# A nanobody against the DUF596 protein of Pasteurella testudinis

A surface that mixes grease with charge poses an awkward problem: a binder must cover the nonpolar side chains without stranding charged ones away from water or a partner. This site on the DUF596 domain-containing protein from Pasteurella testudinis is such a surface, with helices that expose leucine and aromatic rings beside loops rich in acids. All structures and outcomes here are model predictions, and none comes from an experiment.

The target sequence, possibly one domain of the protein: MKKIKMDILAKSKGRTFIFLFNYFQQSYGCIEDNPRIKDLFLDFIVELMDKGELRLAYKGEYLIGSHREQVDTLKKAWPTHYNEDDPLFDIDNLWWYAYAPAGPVWIYENGDLIWECPA

The starting nanobody, 124 residues long: QVQLVESGGGLVQAGGSLRLSCAASRRTSRFRFVAWFRQAPGKEREFVAKIRSKDGKTTYGDSVKGRFTISRDNAEYLVYLQMDSLKPEDTAVYYCAAEVSLDEDDPFDFDVYWGQGTQVTVSS

Folding the sequences together gives this model.
Amino acid sequence: MKKIKMDILAKSKGRTFIFLFNYFQQSYGCIEDNPRIKDLFLDFIVELMDKGELRLAYKGEYLIGSHREQVDTLKKAWPTHYNEDDPLFDIDNLWWYAYAPAGPVWIYENGDLIWECPA
Amino acid sequence: QVQLVESGGGLVQAGGSLRLSCAASRRTSRFRFVAWFRQAPGKEREFVAKIRSKDGKTTYGDSVKGRFTISRDNAEYLVYLQMDSLKPEDTAVYYCAAEVSLDEDDPFDFDVYWGQGTQVTVSS
């Protein structure tokens, strides 16, 4: 894993995907300026899952399927455009706070879990 | 550690009014925005209102537009939801959520916090 991604992980482990995405944008550019950042971020989530750093869950239940298939749930639901006056398409991340269909369960080396997925 | 506390919920007759408040536990907390959501039993969470701290811009859910008003006090540590012309379908637990800057020197160090919720019950 590249140094930049390790630094993002170190700052964000145990936190929400909003926090993770905020730091990801610090290094890779803001979503407003670089719409490709969504795919880069989803690829980063797959990488974290492959390395055993997190699993995806929703309302207390783990998602099923391959890591890519699970991340595709986020991709399909992620807004394709932004409108700050519409909470489903809100650039201020309201979608992530309230409506995202999955979030992280962080996995620590000692087996401890931190559940930050939507309740 | 930031904690959000809602207050002002209760029982009210249809056509009545209530004012909800959302307060942060620390005066030094910096809201980037504050939003209200509500959830009735057996229903999905519904967006109610949002106020952006930068410029005070407000946004409302369609079901409450024209009846509810979100505002903040001059100190910017307290946010209100004024609810007028209340209907039985407004009955729900109301939650505030806030995006809070955690470090003034790092513009990327923010996260979202939720309150515990306050019950609003509108009787016919």

Numbering runs sequentially along each chain and follows no antibody scheme. At the outset, the binder's Phe33 in CDR1, framework residues Phe37, Phe47 and Trp114, and Val112 in CDR3 cover a target patch built around Leu94 and Tyr97. Basic residues in CDR2 meet the target's acidic loop, from Glu84 to Asp92, while CDR3 reaches the helix bearing its Phe19, Asn22 and Tyr23. Each round modifies the working design, the best so far, and is judged against it.

## CDR3 and the target's helices

Round 1 changes glutamate 99 to tyrosine, and the predicted consequence for complex formation is a large loss. The glutamate, at the base of CDR3, only grazes the target's Asp92 and Asn93, and the variant cannot be placed reliably. Such light contact does not explain the result, though a bulky ring may simply not fit there.

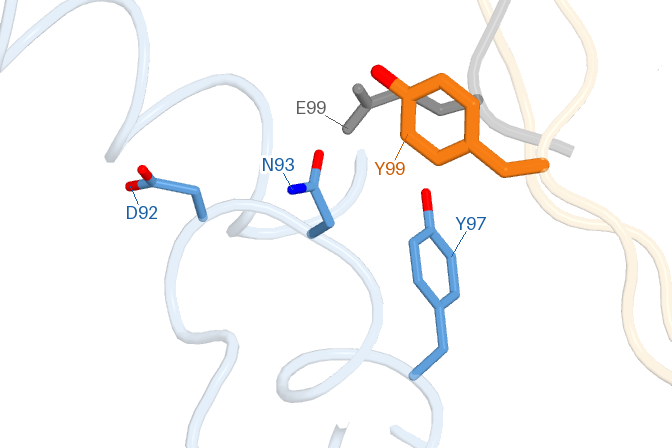
Glutamate 99 to tyrosine near the target's Asp92, Asn93 and Tyr97, with the old side chain gray, the new one orange and target residues blue. The close-ups each come from a single predicted structure, whose polar contacts are dashed; the discussion ignores those that don't recur across predictions.

In round 2, phenylalanine 110 to proline weakens the modelled association. This CDR3 ring rests against the target's Asn22, and with proline the binding arrangement becomes uncertain. Proline removes a backbone NH and restricts the chain, so the loop's shape may suffer.

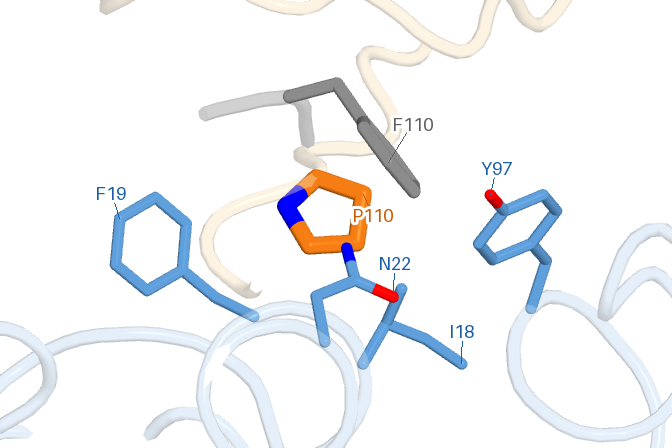
Phenylalanine 110 to proline, superposed on the earlier pose, with the target's Ile18, Phe19, Asn22 and Tyr97.

Round 3 tries phenylalanine 110 to histidine, and predicted binding stays about the same. Histidine hydrogen-bonds to the target's Asn22 where phenylalanine lay against it. The binder's Phe108 also reaches that asparagine, and framework Arg45 bonds to the backbone of target Tyr97. A polar ring seems a fair exchange beside an amide, but the working design keeps phenylalanine.

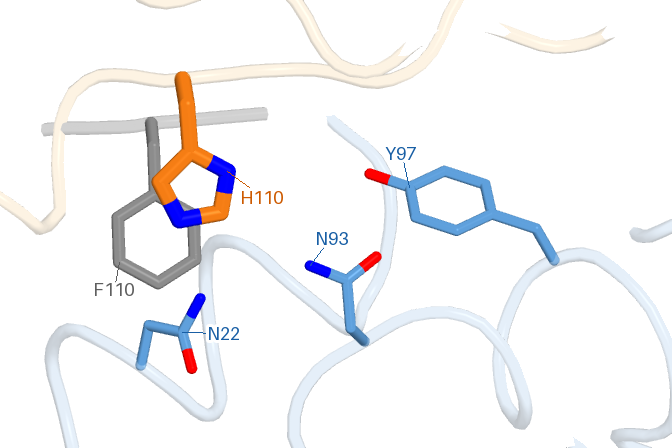
Phenylalanine 110 to histidine, with the target's Asn22, Asn93 and Tyr97.

Round 4 pairs aspartate 106 to glutamate with phenylalanine 108 to leucine, both in CDR3, and makes no appreciable difference to computed complex formation. The longer acid gives up the hydrogen bond to the target's Tyr23. Leucine covers target Tyr23 and Gln26 as the ring did, and adds Asn22. Neither the bond nor the ring looks essential, although opposing effects could cancel. The pair is not kept.

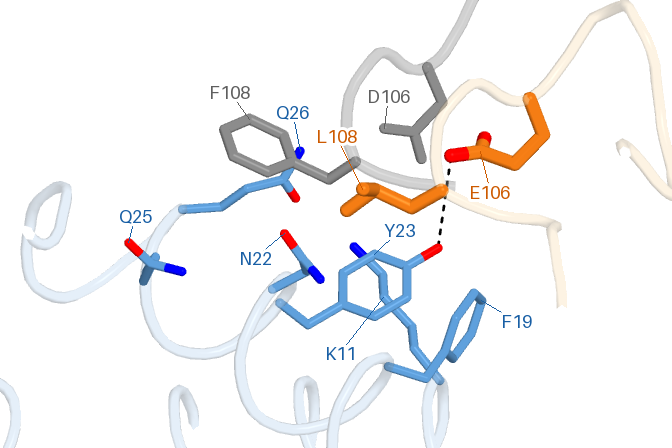
Aspartate 106 to glutamate and phenylalanine 108 to leucine, near the target's Asn22, Tyr23 and Gln26.

## Charged positions across the three loops

In round 5, lysine 50 to tyrosine weakens the predicted association. This CDR2 lysine forms salt bridges with the target's Asp90 and Asp92, whereas the variant has no dependable placement. A neutral, bulky ring is probably a poor substitute for a flexible cation beside those acids.

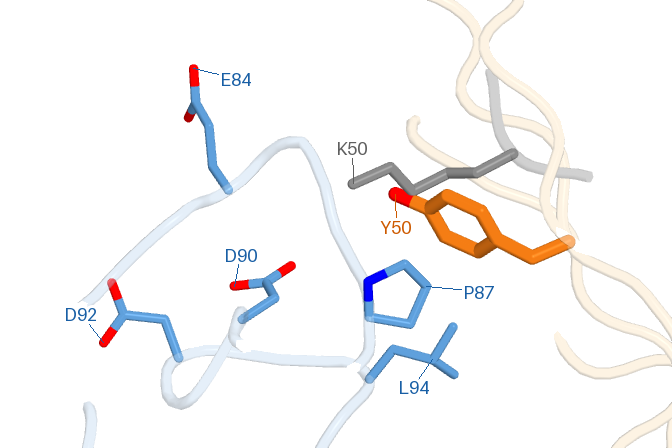
Lysine 50 to tyrosine, with the target's Glu84, Pro87, Asp90, Asp92 and Leu94.

Round 6 changes aspartate 111 to phenylalanine in CDR3, and expected binding is essentially unchanged. The aspartate pairs with the target's Arg15, hydrogen-bonds to its Thr16 and touches its Phe19; the ring finds no lasting partner. The binder's Asp106 also releases target Tyr23. In return, binder Phe110 reaches Phe19, Phe108 reaches Asn22, and Arg45 bonds to the Tyr97 backbone. The loop apparently resettles and compensates, and the replacement is set aside.

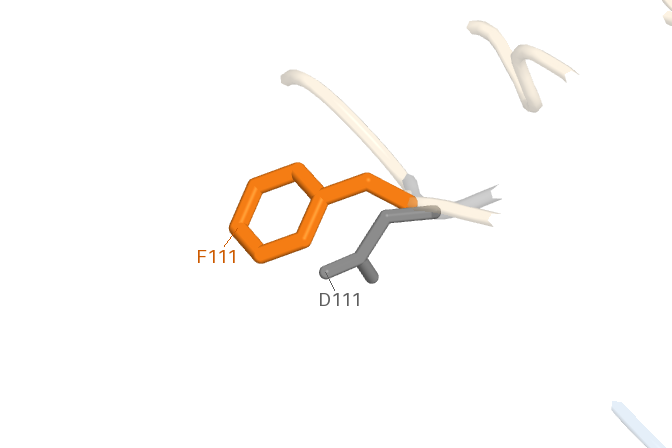
Aspartate 111 to phenylalanine, with the old binder superposed on the new pose and no target residue near enough to draw.

Round 7 takes arginine 32 to lysine, and the predicted consequence is a gain, so this becomes the working design. Neither side chain at this CDR1 position holds a steady contact with the target. Elsewhere, the binder's Arg45 now lies against target Ala98. The contacts offer little explanation, and the effect may be indirect.

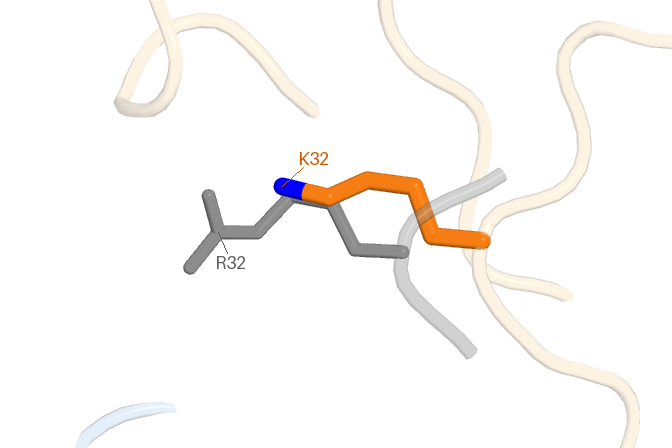
Arginine 32 to lysine, with no target residue within drawing range.

## The CDR3 stretch facing Tyr97 and Phe19

In round 8, phenylalanine 108 to proline together with valine 112 to phenylalanine strengthens the modelled association, and both are carried forward. Proline gives up the ring's contacts with the target's Asn22, Tyr23 and Gln26. Phe112 covers target Leu94 and Tyr97 as valine did, though without valine's backbone hydrogen bond to Tyr97.

Around them, the binder's Glu99 now leans on and hydrogen-bonds to that tyrosine, and Arg45 bonds to the backbone of target Ala98. Binder Phe110 leaves target Ile18, and binder Asp111 leaves Phe19 and Tyr97. A larger nonpolar side chain plausibly suits the central patch, and proline may stiffen the loop, but their contributions cannot be separated.

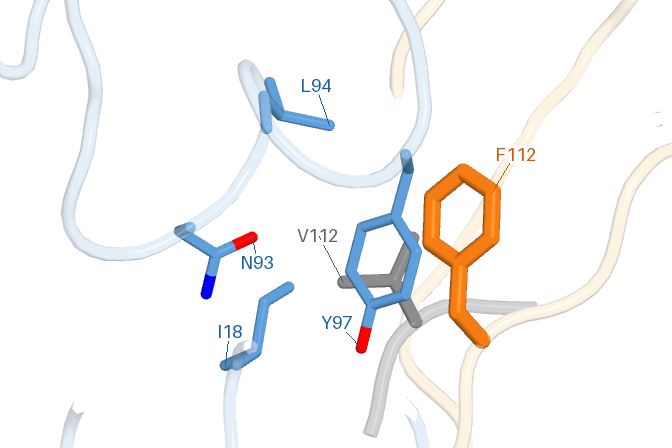
Valine 112 to phenylalanine, with the target's Ile18, Asn93, Leu94 and Tyr97.

Round 9 combines phenylalanine 110 to leucine with aspartate 111 to glutamate; predicted binding improves, and both join the working design. By this stage Phe110 holds the target's Arg15 through a backbone hydrogen bond, whereas leucine sets its side chain against target Phe19, a natural nonpolar match. Asp111 only brushed Arg15, and Glu111 sits near the like charge of target Glu116. In CDR2, Lys50 loses a bond to the backbone of target Glu84, and Arg52 loses its salt bridge to the same residue. The leucine contact is the more appealing explanation, but this round cannot assign the credit.

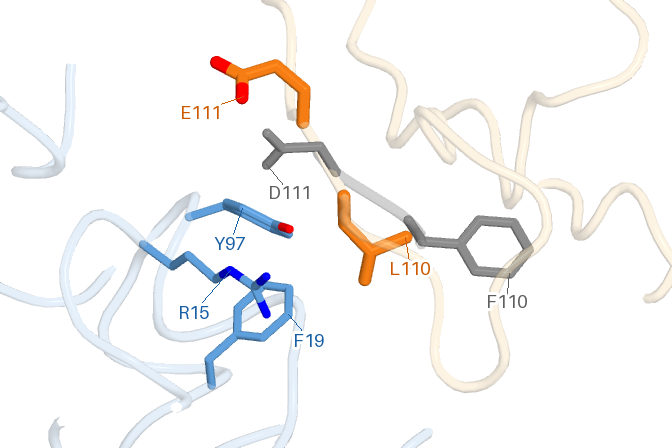
Phenylalanine 110 to leucine and aspartate 111 to glutamate, with the target's Arg15, Phe19 and Tyr97.

## The acidic loop and the hydrophobic contacts

Round 10 changes lysine 57 to arginine in CDR2, with no real difference in computed complex formation. Either side chain forms salt bridges with the target's Glu84 and Asp85, so the two cations seem interchangeable here. Lysine stays.

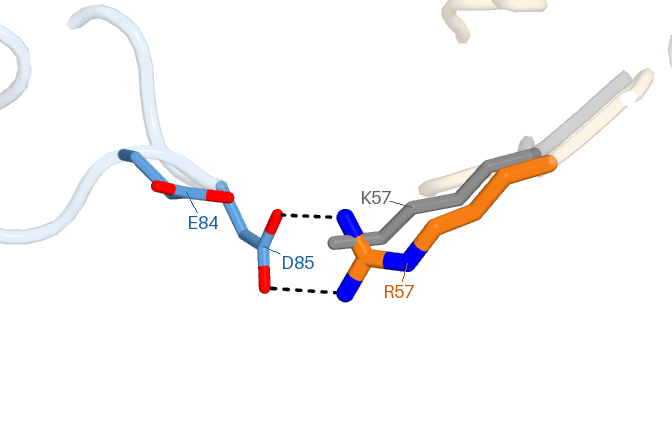
Lysine 57 to arginine, with the target's Glu84 and Asp85.

In round 11, phenylalanine 33 to arginine with proline 107 to tyrosine greatly weakens the predicted association. Phe33 lies on the target's Leu94, while Pro107 in CDR3 just skims target Tyr23. The variant has no trustworthy placement. A charge against leucine would be unfavorable, but losing the proline could also disturb the loop.

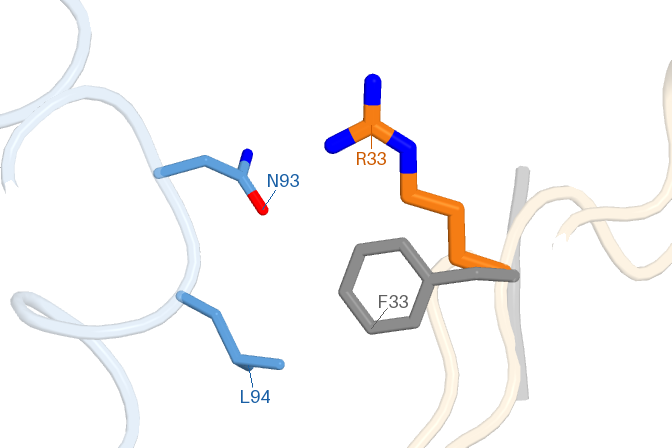
Phenylalanine 33 to arginine, superposed on the earlier pose, with the target's Asn93 and Leu94.

Round 12 joins lysine 57 to arginine with leucine 110 to phenylalanine, and expected binding deteriorates. Arginine keeps the bridges to the target's Glu84 and Asp85, but the ring at 110 only grazes target Arg15 and Phe19. The binder gains a Glu111 salt bridge to Arg15 and a Lys50 bond to the Glu84 backbone, evidently not enough. Since Arg57 alone is neutral, the likely cause is the loss of leucine's fit against Phe19.

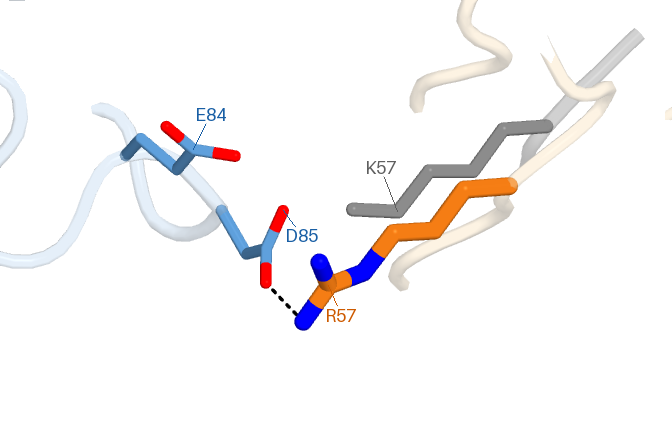
Lysine 57 to arginine, shown beside the target's Glu84 and Asp85.

Round 13 brings lysine 50 to aspartate and leucine 110 to isoleucine, and the predicted consequence is a large loss. Lys50 by now only brushes the target's Glu84 and Leu94, Leu110 lies on target Phe19, and the variant cannot be positioned with confidence. An acid facing the acidic loop invites repulsion, and isoleucine branches closer to the backbone than leucine does. Either could be responsible.

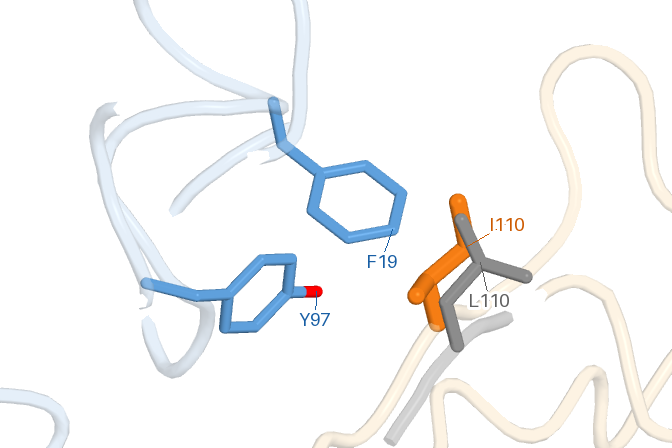
Leucine 110 to isoleucine, with the target's Phe19 and Tyr97.

In round 14, phenylalanine 33 to methionine with lysine 57 to arginine sharply weakens the modelled association. Methionine still touches the target's Leu94, and arginine bridges to target Asp85 but no longer Glu84. Binder Phe47 loses its backbone hydrogen bond to target Tyr99, although Lys50 picks up target Asp90 and the Glu84 backbone. Round 10 points toward methionine as the cause. A flexible chain may reach the leucine without supporting the interface as a rigid ring does.

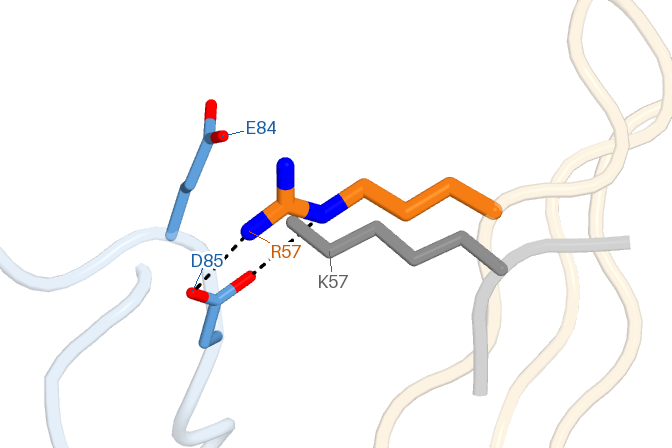
Lysine 57 to arginine, facing the target's Glu84 and Asp85.

## The middle of CDR3

Round 15 changes proline 107 to leucine, and predicted binding deteriorates. Leucine actually makes more contact, resting on the target's Asn22 and Tyr23 where proline only skimmed Tyr23. The contacts therefore do not explain the outcome; proline may matter for the shape it gives the loop.

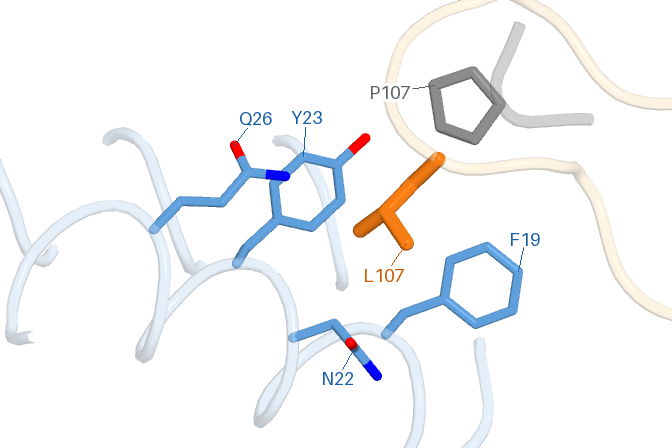
Proline 107 to leucine, with the target's Phe19, Asn22, Tyr23 and Gln26.

Round 16 couples glutamate 99 to proline with aspartate 109 to leucine, and the computed consequence is a severe loss. In the working design, Glu99 hydrogen-bonds to the target's Asn93 and Tyr97, and Asp109 forms a salt bridge with target Arg15. Neither new side chain can do the same, and the variant's placement is uncertain. Proline might also distort the base of CDR3, but the blame cannot be divided.

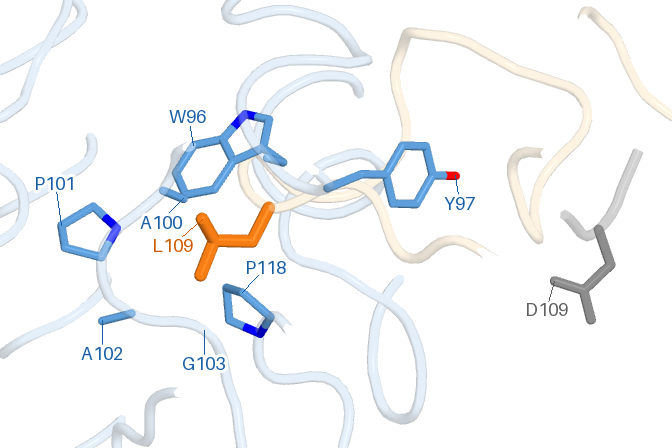
Aspartate 109 to leucine, superposed on the earlier pose, with target residues including Trp96, Tyr97 and Pro118.

## CDR2 beside Glu84 and Asp85

In round 17, threonine 59 to lysine with leucine 110 to tyrosine greatly weakens the predicted association. The new CDR2 lysine keeps threonine's contact with the target's Asp85 and adds a salt bridge, while tyrosine only grazes target Arg15 and Phe19. As in round 12, binder Glu111 pairs with Arg15 and Lys50 bonds to the Glu84 backbone. That resemblance casts suspicion on the ring at 110, though Lys59 is never tested alone.

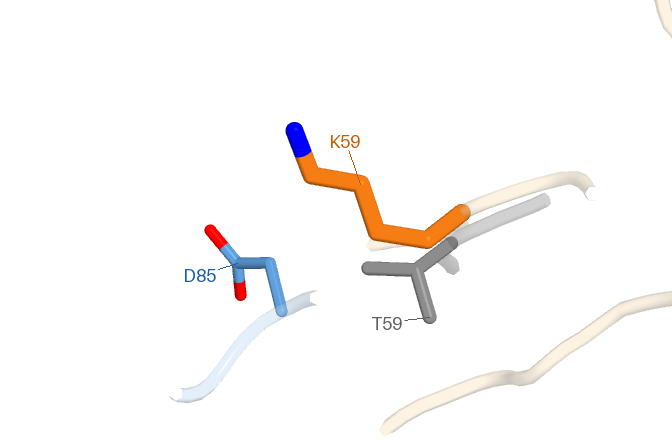
Threonine 59 to lysine, with the target's Asp85.

Round 18 makes phenylalanine 33 to glycine and lysine 57 to alanine, and expected binding deteriorates steeply. Glycine leaves the target's Leu94, and alanine cannot bridge to its Glu84 and Asp85. Binder Phe37 also parts from Leu94, and Glu99 from target Tyr97, while Lys50 gains contact with Asp85 and the Glu84 backbone. The central patch appears to loosen, but both truncations may contribute.

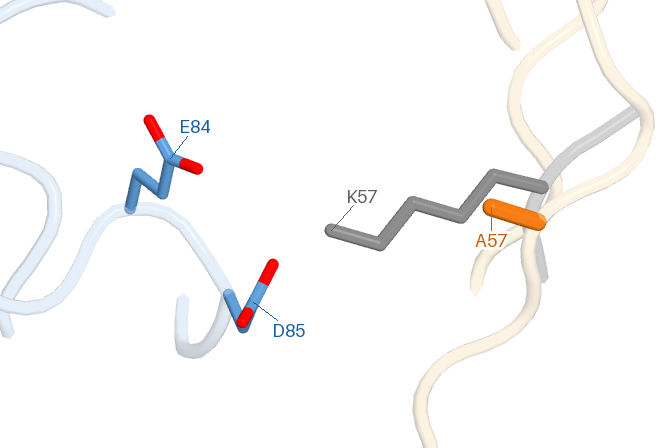
Lysine 57 to alanine, with the target's Glu84 and Asp85.

## What this target wants from a binder

The best design is the one from round 9, carrying Lys32, Pro108, Leu110, Glu111 and Phe112. It is predicted to bind far better than the start, and its interface is modelled with confidence.

Its sequence: QVQLVESGGGLVQAGGSLRLSCAASRRTSRFKFVAWFRQAPGKEREFVAKIRSKDGKTTYGDSVKGRFTISRDNAEYLVYLQMDSLKPEDTAVYYCAAEVSLDEDDPPDLEFYWGQGTQVTVSS

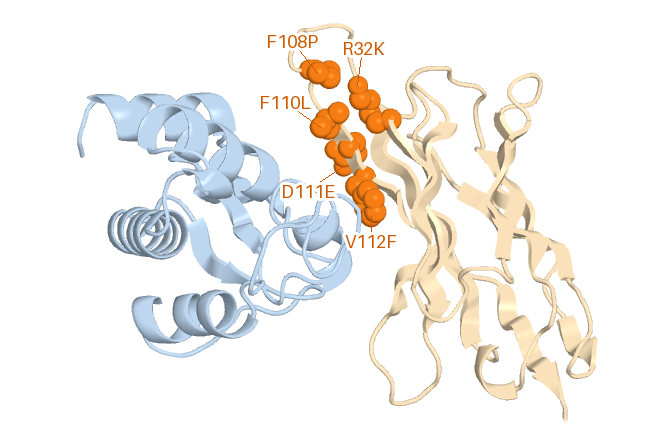
The final complex, with the target pale blue, the binder pale orange and side chains that differ from the start as orange spheres.

The predictions favor a largely aromatic cover for the target's Leu94, Tyr97, Ala98 and Tyr99, supplied by the binder's Phe33, Phe37, Phe112 and Trp114. Binder Phe47 rests on target Pro87, and both it and Arg45 hydrogen-bond to the central patch. These framework contacts are never varied directly. Every variant lacking Phe33 fares much worse, albeit always with a second replacement.

Around that center, they favor leucine at binder position 110 against target Phe19, and lysine or arginine at 57 against target Glu84 and Asp85. The binder's acids at 99 and 109 look worth keeping for the target's Asn93, Tyr97 and Arg15. So do Lys32, Lys50 and Pro107, despite little direct contact in the final model.

They argue against tyrosine at binder positions 50 and 99, proline at 110, and a return to a ring at 110 in the final loop. More tentatively, they disfavor an acid facing the acidic loop. An added contact or salt bridge is not enough by itself, since several variants gain one and are still predicted to bind less well.